# Lab notebook: a nanobody against ribosomal protein uL18

The target was the large ribosomal subunit protein uL18 from Mycoplasmoides genitalium, possibly a single domain of it. In bacteria, uL18 helps hold 5S rRNA in the large subunit.

Target sequence: MTRNDKRRIRHKRIVKKIRLTNLNNRVVLIVIKSLKNISVQAWDFSKNVVLTSSSSLQLKLKNGNKENAKLVGMDIATKLIKLNQKDVVFDTGGSKYHGRIAALAEGARAKGLNF

The binder was a nanobody of 123 residues. Both chains are numbered sequentially from their first residue.

Starting nanobody: QVQLVESGGGLVQAGGSLRLSCAASGFTGRIITMGWYRQAPGKEREFVAAIIVISGRTYYADSVKGRFTISRDNAKNTVYLQMNSLKPEDTAVYYCAVTEPNGSDLTPTPPYWGQGTQVTVSS

The site was a patch of target β-strands and the loops beside them. Its center was greasy and aromatic, with V28, I30, W43 and F45. Around this lay polar or charged residues: S39, Q41, N48 and D91. In the starting model, the nanobody's T33, F47, A50, I52 and Y59 gathered around the target's F45. S55 and R57 reached D91, while the CDR3 residues T99, L106, P108 and P111 covered W43, S39, Q41, V50 and N48.

Every structure here is a computer model, and every verdict on binding rests on a predicted score for the interface, not on an experiment. Each variant was built on the best design so far and replaced it only if it was predicted to be better.

## 1. I52T and D105T

I52, in CDR2, lay against the target's I30, F45 and D91. D105, in CDR3, only grazed the target's S39. The variant carrying both mutations was predicted to bind more weakly, so the starting design stayed in place. The model gave no dependable contacts for T52 or T105. Threonine is more polar than isoleucine, which may suit a greasy patch less well, but the two mutations were not separated.

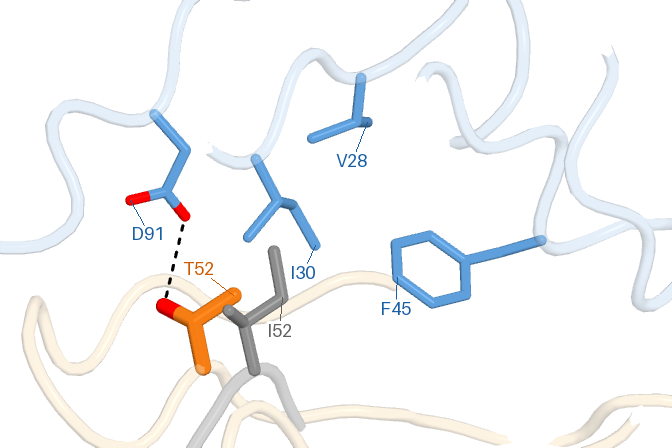
Close-up of I52T, with the old side chain in gray, the new one in orange and the target's V28, I30, F45 and D91 in blue. The close-ups each come from a single predicted structure, whose polar contacts are dashed; only those that persist from model to model count as bonds in the text.

## 2. I32A

This was a single mutation in CDR1. The binder's I32 made only light contact with the target's I32 and Q41. Trimming it to alanine was computed to be unfavorable, and the starting design was kept. The variant's pose was too uncertain to read contacts from. A plausible reason is the loss of nonpolar bulk beside the target's I32.

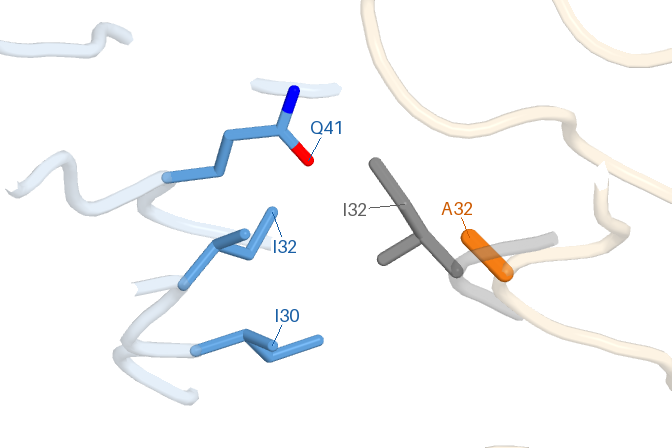
Close-up of I32A, with the target's I30, I32 and Q41.

## 3. R57L and D105K

R57, in CDR2, sat against the target's D91, and D105 lightly touched S39. Together, the two mutations were predicted to destabilize the complex strongly; the best design so far did not change. No trustworthy contacts were modelled for L57 or K105. Leucine cannot offer D91 an opposite charge, which may be part of the loss, although D105K reversed a charge at the same time.

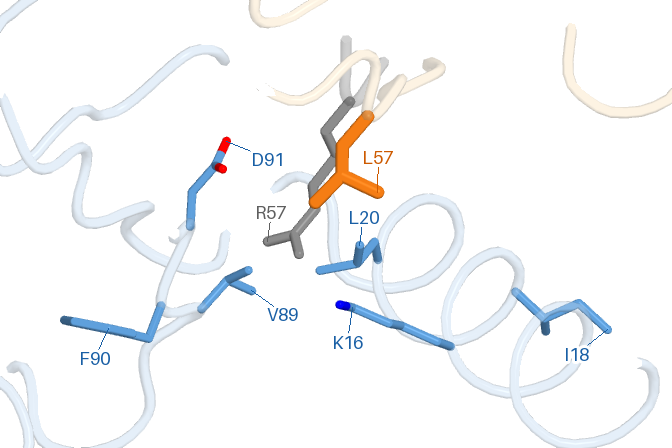
Close-up of R57L, with the target's K16, I18, L20, V89, F90 and D91.

## 4. I52Y and T99N

I52 still covered the target's I30, F45 and D91, and T99, in CDR3, rested on W43. With both replaced, the variant underperformed in silico and was set aside. Neither new residue could be placed with confidence. Tyrosine is larger than isoleucine and carries a hydroxyl, so it may have fitted poorly at position 52, but T99N could equally have contributed.

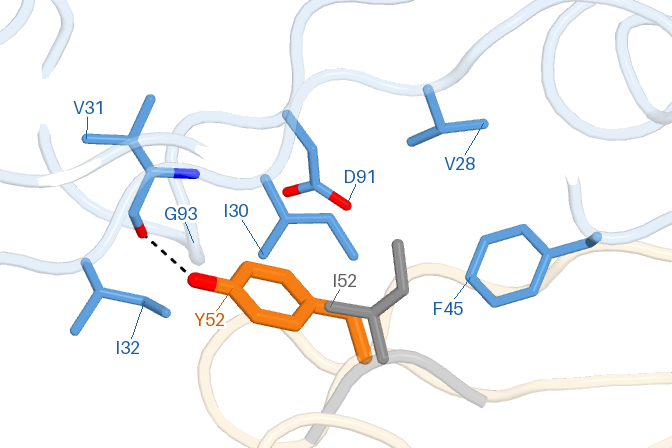
Close-up of I52Y, with the target's V28, I30, V31, I32, F45, D91 and G93.

## 5. I54S and L106S

I54, in CDR2, brushed the target's V31 and G93, while L106, in CDR3, lay on S39. This pair of mutations left the prediction about where it was, and the starting design was retained. S54 lightly touched G93 and G94, and the backbone of S106 formed a hydrogen bond to Q41. That new bond may have offset the lost leucine contact.

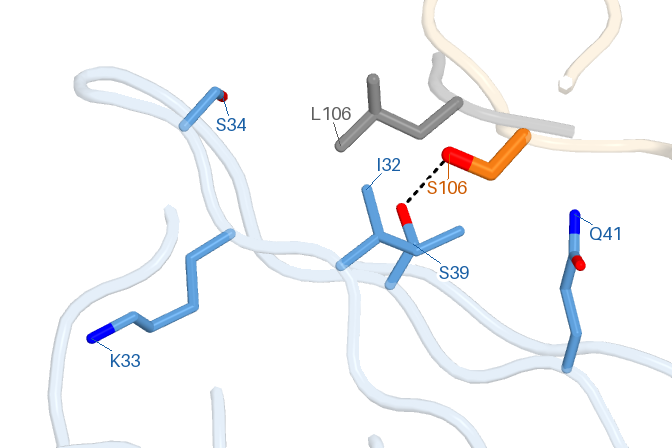
Close-up of L106S, with the target's I32, K33, S34, S39 and Q41.

## 6. I52N and P108V

I52 contacted the target's I30, F45 and D91; P108, in CDR3, covered Q41 and V50. Changing both gave a large predicted loss, and the variant was not carried forward. The contacts of N52 and V108 could not be modelled reliably. Asparagine's polar amide may be a poor match for I30 and F45, though the share due to P108V is unknown.

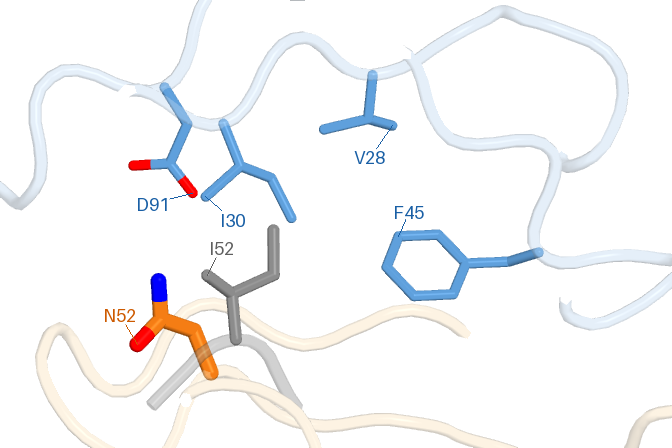
Close-up of I52N, with the variant laid onto the earlier design's pose and the target's V28, I30, F45 and D91 shown.

## 7. I52F and T99I

The same I52 contacts were at stake, along with T99's contact with the target's W43. Both new side chains were nonpolar and larger than the old ones. The variant was nevertheless predicted to bind far more weakly, leaving the starting design as the best so far. Its pose was again unclear. Excess bulk is a possible reason, since greasiness alone evidently did not rescue this pair.

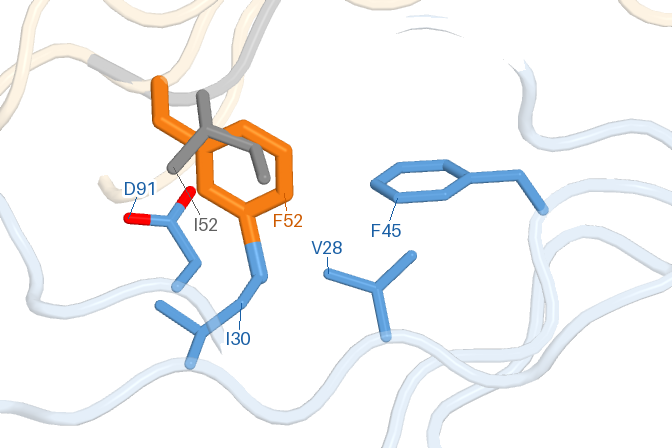
Close-up of I52F, with the target's V28, I30, F45 and D91.

## 8. L106S and P111H

L106 lay on the target's S39, and P111, also in CDR3, sat against N48. The double variant was computed to be unfavorable and was dropped. No firm contacts emerged for S106 or H111. L106S had also been part of variant 5, which held level, so P111H is a reasonable suspect, but it was never tested alone.

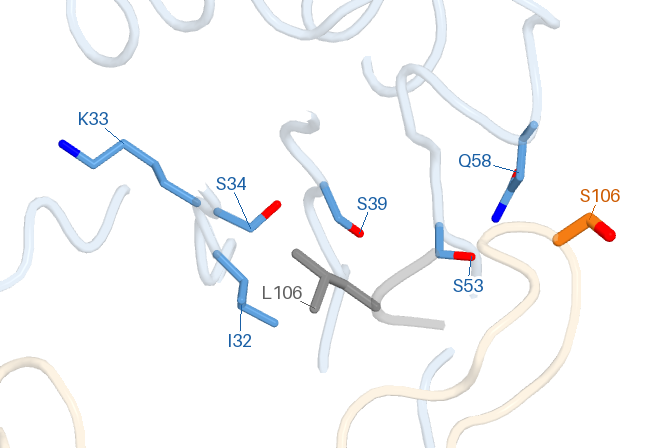
Close-up of L106S, with the variant laid onto the earlier design's pose and the target's I32, K33, S34, S39, S53 and Q58 shown.

## 9. T33Y and T58E

T33, in CDR1, was tucked against the target's W43 and F45. T58, in CDR2, had no lasting contact with the target. The two mutations together brought a predicted loss, so the best design so far was unchanged. Y33 and E58 had no dependable placement. Tyrosine's extra size may have been hard to accommodate at position 33, but T58E clouds the reading.

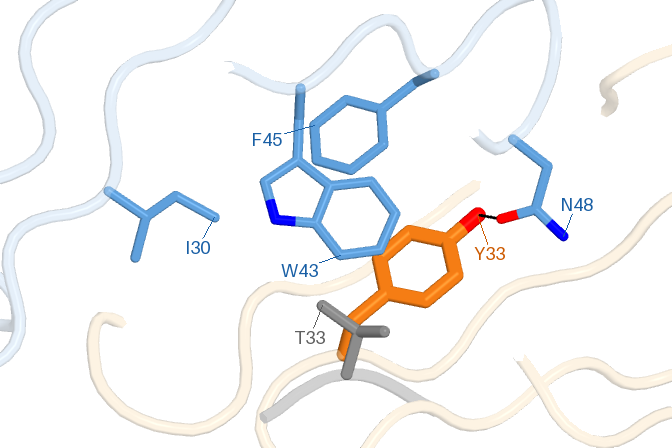
Close-up of T33Y, with the target's I30, W43, F45 and N48.

## 10. I54A and T99F

I54 grazed the target's V31 and G93, and T99 rested on W43. With both mutated, the computed outcome was about level, and the starting design stayed. A54 settled on G93, while F99 spread over Q41, W43 and V50. I52 lost its contact with F45, which may have offset what the aromatic ring gained.

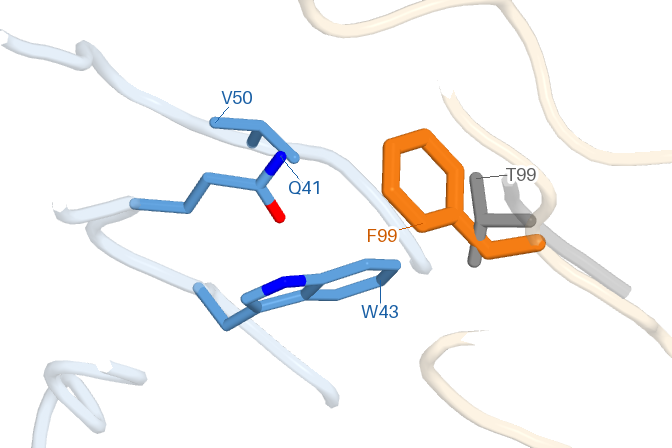
Close-up of T99F, with the target's Q41, W43 and V50.

## 11. P101L and P108S

P101, in CDR3, had no steady contact with the target; P108 lay over Q41 and V50. Replacing both prolines was predicted to stabilize the complex by a wide margin, and the variant became the best design so far. L101 now rested on the target's I32, and S108 formed a hydrogen bond to Q41. A nonpolar partner for I32 and a polar one for Q41 make chemical sense, but the gain cannot be divided between them.

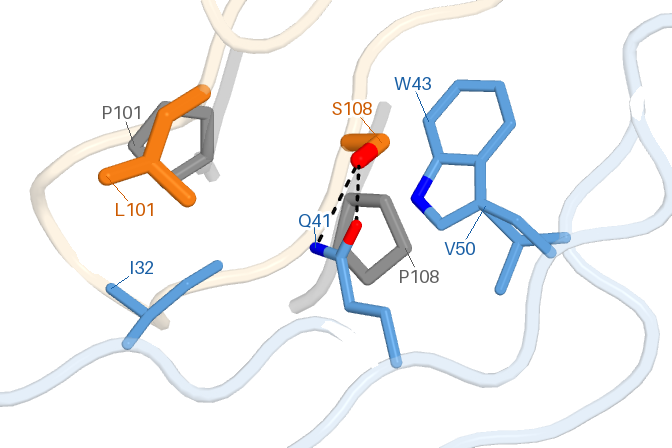
Close-up of P108S and P101L, with the target's I32, Q41, W43 and V50.

## 12. S55M and P111L

S55, in CDR2, formed a hydrogen bond to the target's D91 and also touched G93. P111 sat on N48. This variant fell far behind in silico, so the design with L101 and S108 was kept. M55 only skimmed D91 and G93, without the hydrogen bond, while L111 still covered N48. I52 lost D91 and I54 lost G93, despite a new hydrogen bond from Y37 to N48. Methionine's side chain cannot replace serine's hydroxyl beside a charged aspartate, a likely contributor.

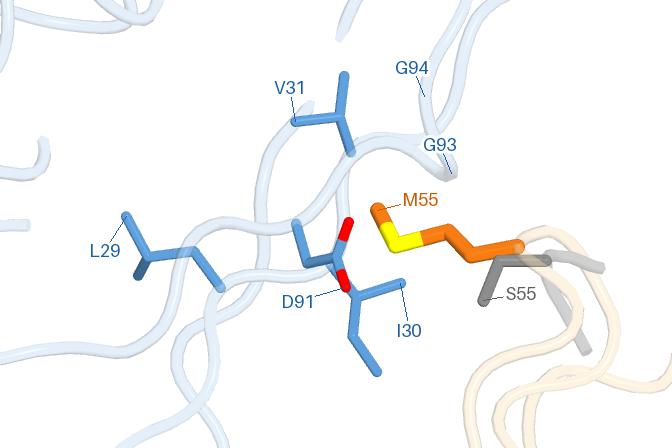
Close-up of S55M, with the target's L29, I30, V31, D91, G93 and G94.

## 13. I52V

This mutation was made alone. I52 touched the target's I30, F45 and D91, and valine removed one carbon while staying nonpolar. The variant was predicted to bind more tightly and became the best design so far. V52 itself kept only I30. Elsewhere, Y37 gained a hydrogen bond to N48 and D62 gained one to N24, while L106 lost its backbone bond to Q41. The smaller side chain may simply have fitted more easily.

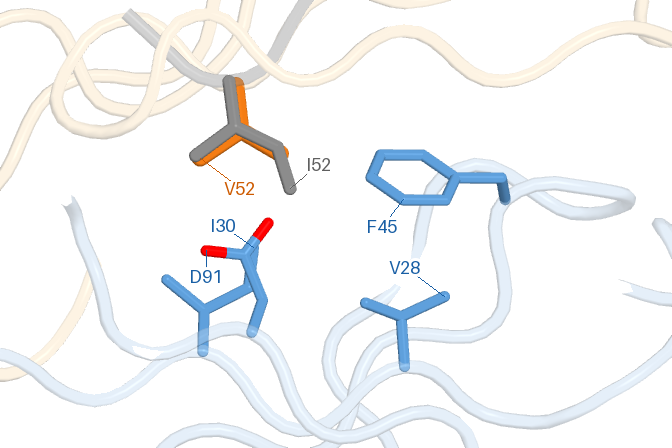
Close-up of I52V, with the target's V28, I30, F45 and D91.

## 14. Y59N and P111R

Y59, in CDR2, covered the target's V28 and F45 and formed a hydrogen bond to D91. P111 rested on N48. The pair was predicted to destabilize the complex severely, and V52's design was retained. The whole pose shifted. N59 held F45, including a hydrogen bond to its backbone, but lost V28 and D91; R111 had no steady contact. Asparagine lacks tyrosine's broad aromatic ring, which probably mattered.

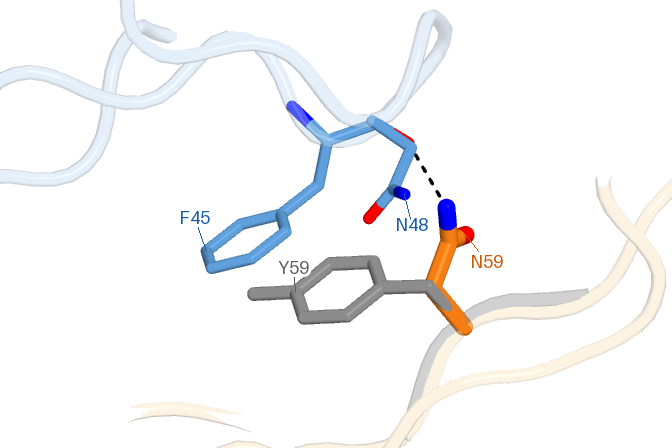
Close-up of Y59N, with the old binder laid onto the new pose and the target's F45 and N48 shown.

## 15. I32V

The binder's I32 lightly touched the target's I32, Q41 and W43. Swapping it for valine, with nothing else altered, made no real difference to the prediction, so the best design so far kept its isoleucine. V32 lay on W43, and the backbone of L106 and the side chain of S108 each gained a hydrogen bond to Q41. Valine is still nonpolar and only slightly smaller, consistent with the level result.

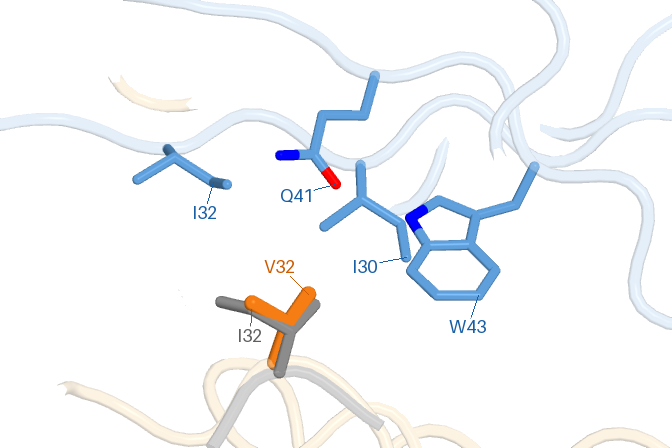
Close-up of I32V, with the target's I30, I32, Q41 and W43.

## 16. L106Y and T107L

L106 lay against the target's S39 and L57, with a backbone hydrogen bond to S39. Its neighbor T107 just touched Q41. Changing both was computed to be neutral, and neither was carried forward. Y106 reached I32 and L57, hydrogen-bonded to S34, and bonded to Q41 through its backbone. L107 made light contact with Q41, S53 and Q58. New contacts appear to have balanced lost ones.

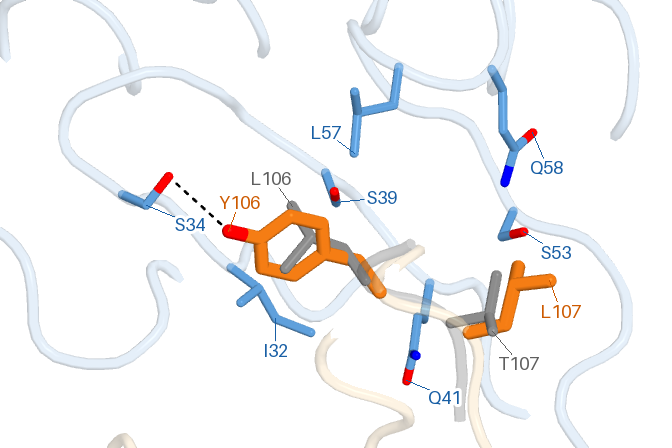
Close-up of L106Y and T107L, with the target's I32, S34, S39, Q41, S53, L57 and Q58.

## 17. I32V and G103E

I32V returned, joined by a mutation at G103, a CDR3 residue without steady target contact. This variant outperformed the best design so far in silico and replaced it. V32 still made only light contacts, and E103 touched nothing steadily. L106 gained S34 and a backbone bond to Q41, and S108 also bonded to Q41. Because I32V alone had been neutral, G103E seems to matter, at least alongside it. Its negative charge may favor this lysine- and arginine-rich target at a distance, but the contacts do not show this.

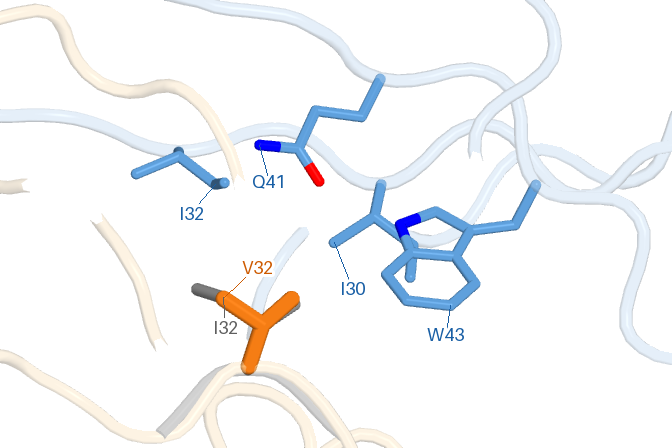
Close-up of I32V, with the old binder laid onto the new pose and the target's I30, I32, Q41 and W43 shown.

## 18. Y59W and L106D

Y59 covered the target's V28 and F45 and hydrogen-bonded to D91. L106 touched S34, N37 and S39, with backbone bonds to S39 and Q41. Together, the mutations produced a large predicted loss, and the previous design stood. The pose moved: W59 lay on V28, F45 and V89 without the D91 bond, while D106 bonded to S39 and touched L57. Losing tyrosine's hydroxyl may have hurt, but L106D cannot be excluded.

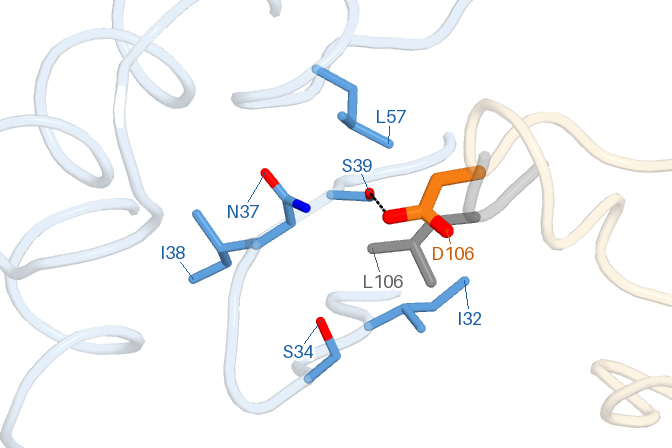
Close-up of L106D, with the target's I32, S34, N37, I38, S39 and L57.

## The best design

The overall best was variant 17, carrying P101L, P108S, I52V, I32V and G103E. It was predicted to bind far more tightly than the starting nanobody.

Final nanobody: QVQLVESGGGLVQAGGSLRLSCAASGFTGRIVTMGWYRQAPGKEREFVAAIVVISGRTYYADSVKGRFTISRDNAKNTVYLQMNSLKPEDTAVYYCAVTELNESDLTSTPPYWGQGTQVTVSS

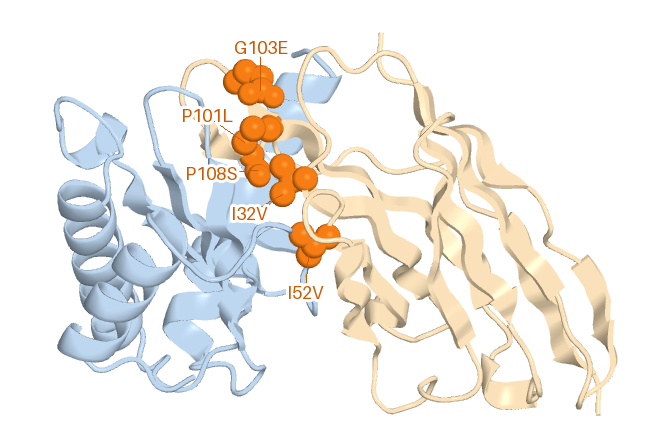
The whole final complex, with the target in pale blue, the binder in pale orange and the side chains that differ from the start as orange spheres.

## What this target wants from a binder

The predictions favored a compact, nonpolar side chain at position 52, facing the target's I30. Valine alone gave a gain; threonine, asparagine, tyrosine and phenylalanine all appeared in losing pairs. Position 32 also favored nonpolar bulk: alanine lost, while valine alone was neutral.

Y59 looked worth keeping for its combination of an aromatic ring over V28 and F45 and a hydrogen bond to D91. S55 and R57 also suited D91, through polarity and positive charge. Each was changed only alongside another residue, so this advice is provisional.

In CDR3, L101 against the target's I32 and S108 bonded to Q41 came with the largest gain, as a pair. P111, beside N48, was best left alone, since histidine, leucine and arginine all featured in losses. Position 106 tolerated serine or tyrosine in some pairs, but aspartate appeared in a large loss. Negative charge nearby, at E103 and perhaps D105, may help, though no contact explains it.

The predictions therefore advise against bulk or polarity at position 52, against giving up the partners of D91, and against assuming that more contacts mean tighter binding.